The target is the phosphate-specific transport system accessory protein PhoU from Negativicoccus succinicivorans, and the starting design is a 93-residue minibinder.

Target: MVRIRLERELNELRNDIITVGSWTDDVLQMASTIFQDGDSVPYKEVDEAVRRIVSAKRKLEENCLRLLASEQPLASDFRLVSAIFKMASHIKRIGELAGALVELADESEMRSDPAWDILEDMLAEGRDMLHSALRSLVRFDTDLAQSTIDRDAIVDQLFRKLREEIIQELREGDSPDPLLPDALLMGKFLEKIGDHAASSAEWVLFAIGDRRE

Starting design: HRRRRRSRSSRIRMAKLIVALFVILDYASSGDDNDDDIKAALAYLKENHPEIYKIAKKLLKAVRDSDDDGDDDFDSPDMFSLLIEFVRLIRRQ

The binder lays two helices against PhoU. Helix 1 runs along the target's L170, P181 and L184, beside the loop from G173 to P178. Helix 4 covers the target's A100, L185 and F189 and forms salt bridges with E103, E107 and D182. Below, residues numbered up to 91 are the binder's, and those from 93 upward are the target's.

All structures and outcomes here are computed predictions, not measurements. Each trial alters the incumbent, the best design so far, and its substitutions are kept only if they improve on it.

## Trial 1: F80R

F80, on helix 4, lies against the target's E96, L97, A100 and F189. What happens with arginine here?

Result: Predicted binding is about the same. R80 forms a salt bridge with E96 but leaves A100 and F189, so a charge pair may be offsetting lost nonpolar contact.

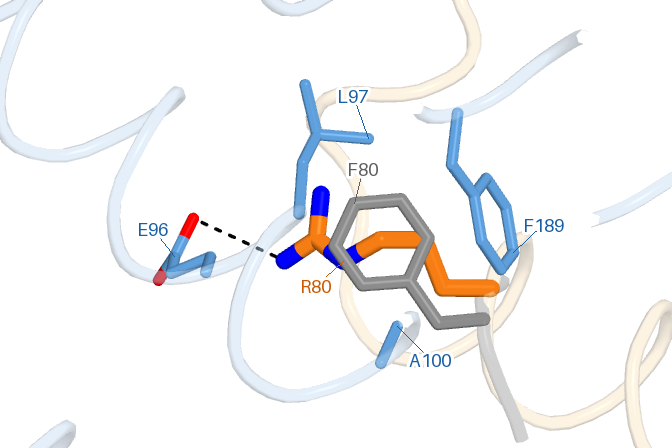
F80R near the target's E96, L97, A100 and F189, with the old side chain gray, the new one orange and target residues blue. Only one of the repeated predictions is pictured each time, with dashes for its possible hydrogen bonds; a bond that most other predictions lack is treated as absent in the text.

## Trial 2: F74Y

The binder's loop residue F74 rests on the target's K188. Does adding a hydroxyl matter?

Result: The prediction hardly moves. Y74 has no steady partner, suggesting that the ring's contact with K188 contributes little.

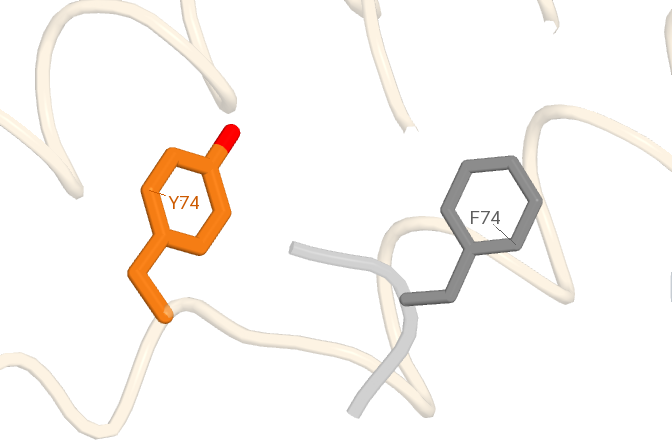
F74Y, with the old binder laid onto the new pose and no target residue close enough to draw.

## Trial 3: R88Y

R88, on helix 4, forms salt bridges with the target's E103 and E107. How does tyrosine compare?

Result: The design is predicted to bind more weakly. Y88 makes no lasting contact, and the binder's R91 also loses its bridge to E107. A neutral ring is probably a poor match for this acidic patch.

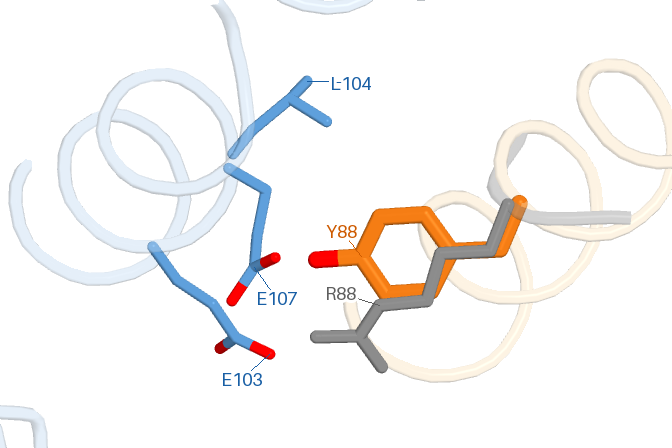
R88Y near the target's E103, L104 and E107.

## Trial 4: R11I+F80W

R11, on helix 1, touches the target's L170 and P176 and hydrogen-bonds to the backbone of L170 and G173. F80 sits on the patch around F189. What do isoleucine and tryptophan do together?

Result: Predicted binding stays level. I11 retains only P176, while W80 keeps the phenylalanine's partners and adds R93. The substitutions may each be tolerated, or they may cancel.

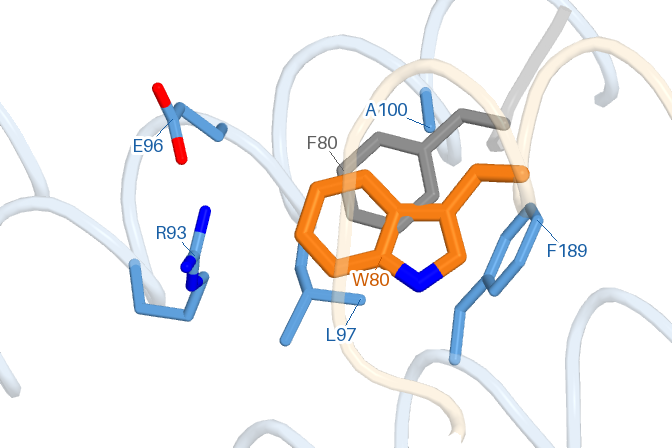
F80W near the target's R93, E96, L97, A100 and F189.

## Trial 5: V87H

V87, on helix 4, nestles among the target's P181, D182 and L185. What follows from histidine here?

Result: The variant is predicted to bind far more weakly, and it cannot be placed reliably on the target. A larger, polar ring probably does not fit the space valine fills.

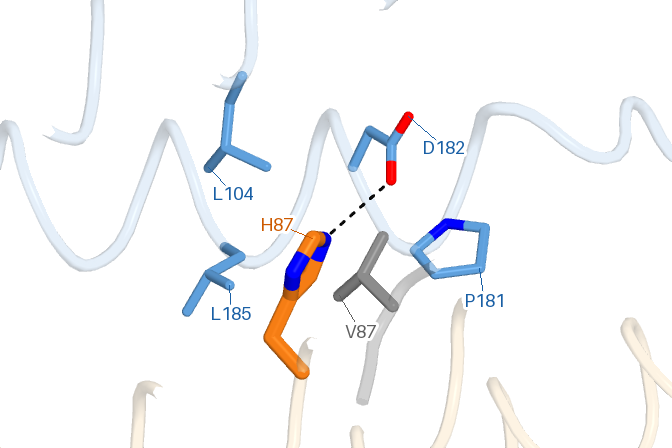
V87H near the target's L104, P181, D182 and L185.

## Trial 6: D68G+P77A

D68, on helix 3, has no steady target partner, while P77, on helix 4, touches the target's E96. What if both shrink?

Result: There is little change in predicted binding. Neither new residue holds a contact, so the proline's touch on E96 appears dispensable.

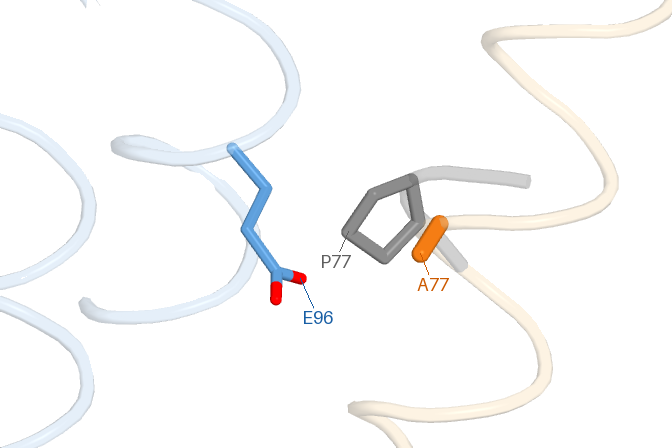
P77A near the target's E96.

## Trial 7: M14Y

M14, on helix 1, lies against the target's L170 and P181. How does tyrosine fare?

Result: This design is predicted to bind more tightly, and it becomes the incumbent. Y14 keeps those partners, adds P176 and P178, and hydrogen-bonds to the backbone of D177 and P178. The binder's A15 also comes against L170. Tyrosine plausibly suits this loop by offering a flat face to the prolines and a hydroxyl to the backbone.

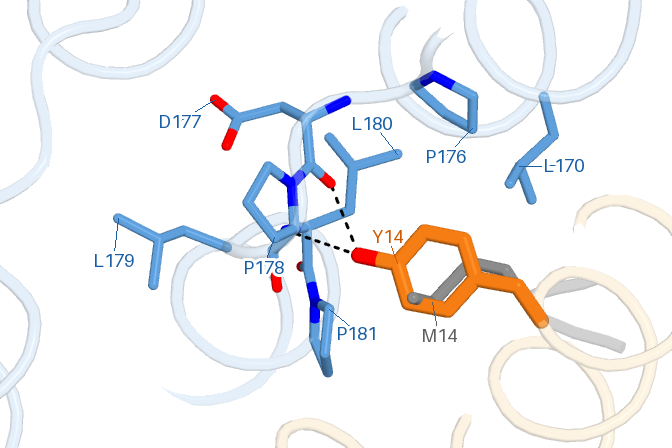
M14Y beside the target's L170 and the stretch from P176 to P181.

## Trial 8: S29Y+R88M

S29, on helix 1, hydrogen-bonds to the target's K188, and R88 pairs with E103 and E107. What is the effect of tyrosine and methionine?

Result: The pair is predicted to bind more weakly. Y29 leans on K188 and K192 without the hydrogen bond, and M88 touches E107 without a salt bridge. R91 again loses its bridge to E107. The missing charge echoes trial 3, though either substitution could be responsible.

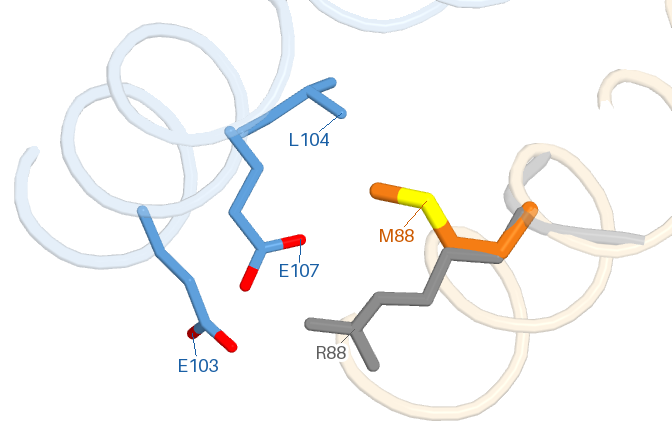
R88M near the target's E103, L104 and E107.

## Trial 9: D72N+R91W

The loop residue D72 has no steady partner in the incumbent. R91, on helix 4, forms salt bridges with the target's E107 and D182. What happens when both charges go?

Result: The design is predicted to bind far more weakly, with no dependable placement on PhoU. Putting bulky tryptophan between acidic residues is the likelier cause, but the substitutions are not separated.

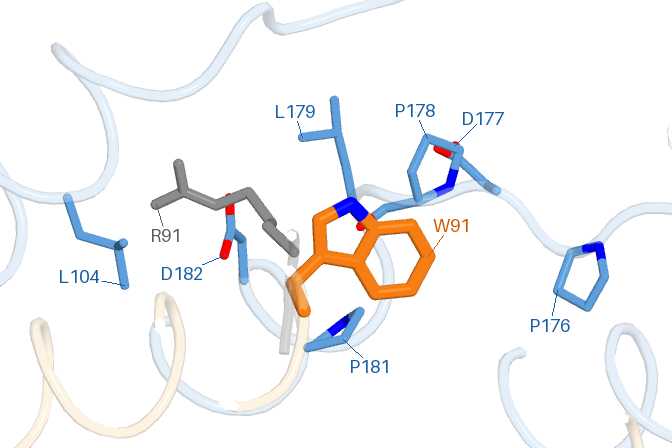
R91W near the target's L104, P176 to L179, P181 and D182.

## Trial 10: A15L+S76E

A15, on helix 1, touches the target's L170, and the loop residue S76 only grazes R93. How do leucine and glutamate compare?

Result: Together they are predicted to bind more weakly. L15 still meets L170, E76 forms no salt bridge with R93, and the binder's I18 loses contact with L180. These small shifts do not clearly explain the outcome.

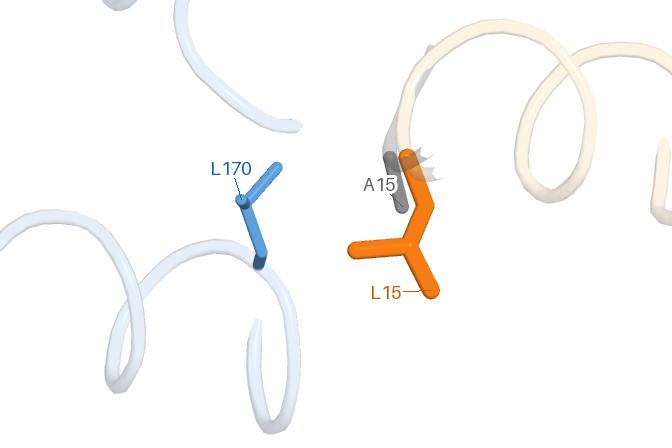
A15L near the target's L170.

## Trial 11: I84M

In the incumbent, I84 on helix 4 contacts the target's A100, E103 and F189. What does an unbranched side chain do here?

Result: With methionine, the design is predicted to bind more weakly. M84 keeps E103 and reaches L104 but leaves A100 and F189. Isoleucine's compact, branched shape probably fills this spot better.

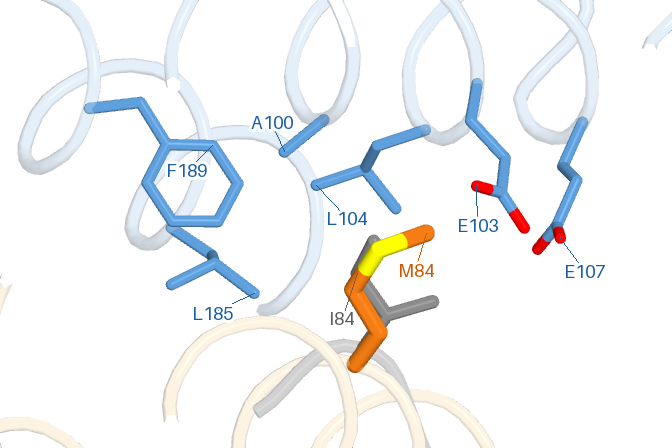
I84M among the target's A100, E103, L104, E107, L185 and F189.

## Trial 12: A15K+F22I

On helix 1, A15 touches the target's L170, while F22 lies across R163, I166, I167 and L184. What do lysine and isoleucine bring?

Result: The pair is predicted to bind more tightly and joins M14Y in the new incumbent. K15 lies along L170 and P176 and hydrogen-bonds to the backbone of L170 and G173, while I22 only brushes the target. The binder's R11 gains a hydrogen bond to the backbone of D174, and its D73 gains one to K192. Lysine's reach to the backbone carbonyls is an appealing explanation, but neither substitution is tested alone.

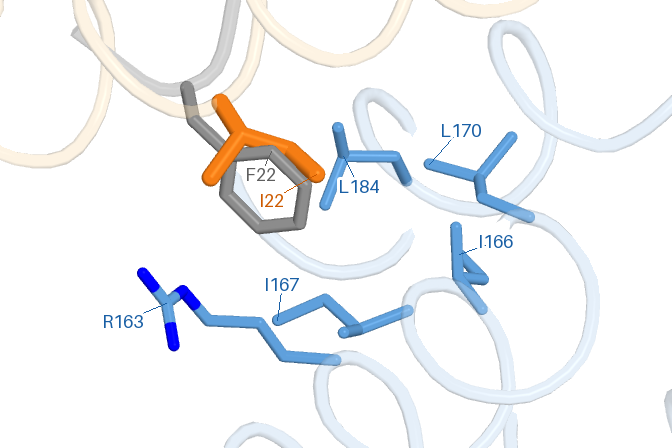
F22I near the target's R163, I166, I167, L170 and L184.

## Trial 13: R91M

R91 bridges the target's E107 and D182. How does a similarly long but uncharged side chain perform?

Result: The variant is predicted to bind more weakly. M91 touches D182, but the salt bridges are gone. Since this substitution comes alone, it supports a role for positive charge here, consistent with trial 9.

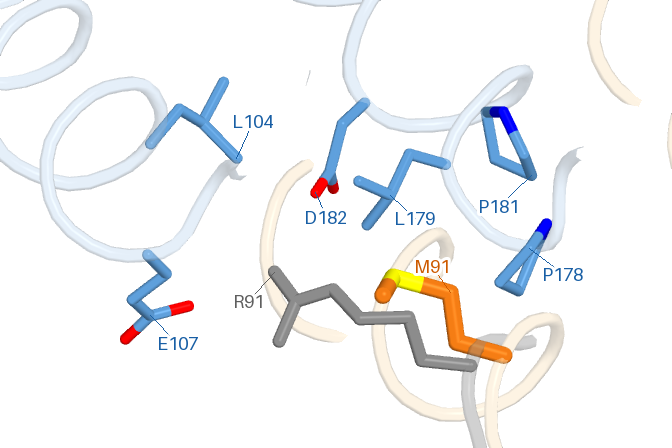
R91M near the target's L104, E107, P178, L179, P181 and D182.

## Trial 14: L21K

L21, on helix 1, sits against the target's P181 and L184. What changes with lysine?

Result: This design is predicted to bind more weakly. K21 keeps only P181, and the binder's R11 and Y14 lose hydrogen bonds to the target loop. A charge on this nonpolar surface may unsettle helix 1.

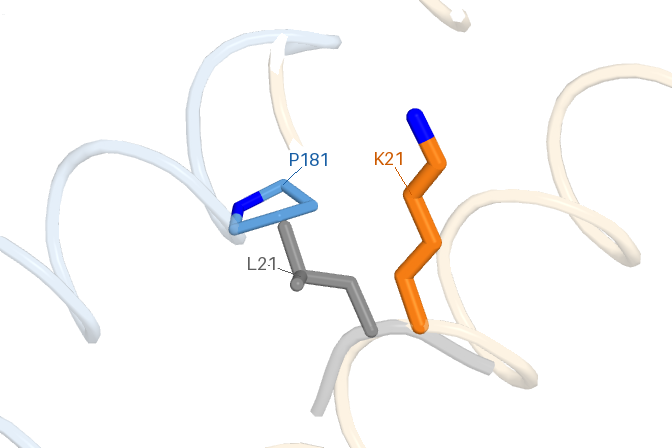
L21K near the target's P181, with the old binder laid onto the new pose.

## Trial 15: F80R+R88K

F80 now contacts the target's R93 as well as E96, L97, A100 and F189, while R88 bridges E103 and E107. What do arginine and lysine do in their places?

Result: The combination is predicted to bind more weakly. R80 pairs with E96 but leaves L97 and A100 and sits near the like-charged R93. K88 scarcely reaches the glutamates. Either change could contribute.

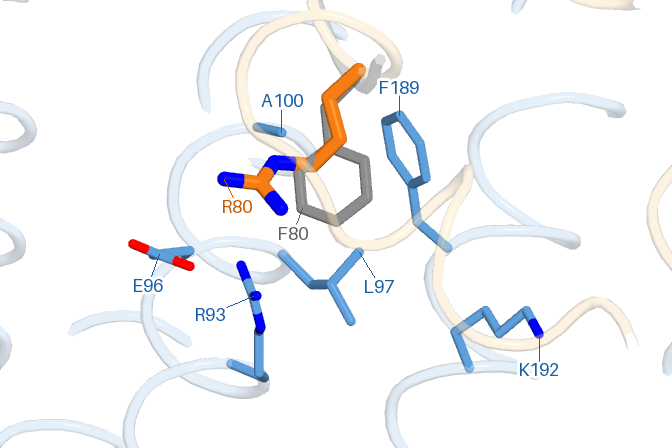
F80R, paired here with R88K, near the target's R93, E96, L97, A100, F189 and K192.

## Trial 16: F80R

F80 covers that same patch, from the target's R93 to F189. How does arginine alone fare in the present incumbent?

Result: It too is predicted to bind more weakly, so R88K is not needed for a decline. R80 again bridges E96 close to R93, and the binder's K15 and D73 lose hydrogen bonds to G173 and K192. The exchange was neutral in trial 1, where R80 showed no close approach to R93, so its cost seems to depend on the surrounding interface.

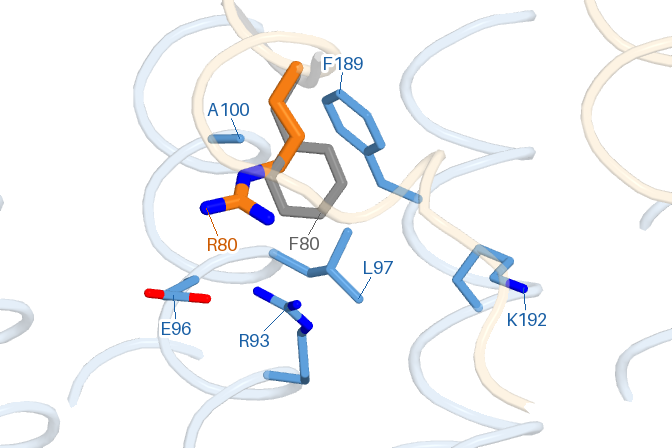
F80R alone, near the target's R93, E96, L97, A100, F189 and K192.

## Trial 17: Y14R+S76T

Y14 lies against the target's P176, P178 and P181 and hydrogen-bonds to the loop backbone, while S76 skims R93. What happens with arginine and threonine?

Result: Predicted binding is essentially unchanged, and the incumbent stays. R14 only grazes P178, and T76 remains marginal. The contacts do not explain why losing tyrosine costs so little, although K15, absent in trial 7, may now help hold the loop.

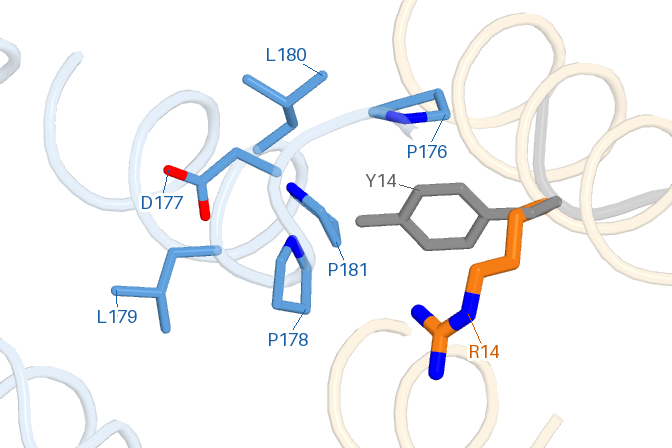
Y14R beside the target's P176 to P181.

## What the predictions favor

The best design carries M14Y+A15K+F22I. It is predicted to bind far more tightly than the start, with a confidently modelled interface.

Final design: HRRRRRSRSSRIRYKKLIVALIVILDYASSGDDNDDDIKAALAYLKENHPEIYKIAKKLLKAVRDSDDDGDDDFDSPDMFSLLIEFVRLIRRQ

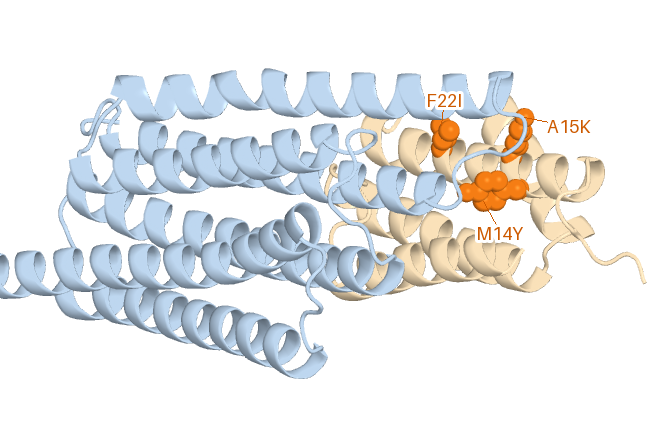
The final complex, with the target pale blue, the binder pale orange and the side chains that differ from the start as orange spheres.

The predictions favor a nonpolar center. The binder's I18, L21, L83, V87 and I90 cover the target's surface around P181, L184 and L185, while F80 and I84 cover A100 and F189. Position 87 appears to need a small nonpolar side chain, 84 a branched one and 21 an uncharged, greasy one. An aromatic ring is the safer choice at 80.

At the target's acidic E103, E107 and D182, the predictions favor arginine at binder positions 88 and 91. Along the target's L170 to P178, they favor side chains that reach the backbone, such as Y14 and K15, although tyrosine appears replaceable in the final design and K15 is only tested together with I22. Binder positions 68, 74 and 77 look tolerant of the changes tried.

The changes to avoid are histidine at 87, lysine at 21, methionine at 84, neutral side chains at 88 or 91, and arginine at 80 when it lies close to the target's R93.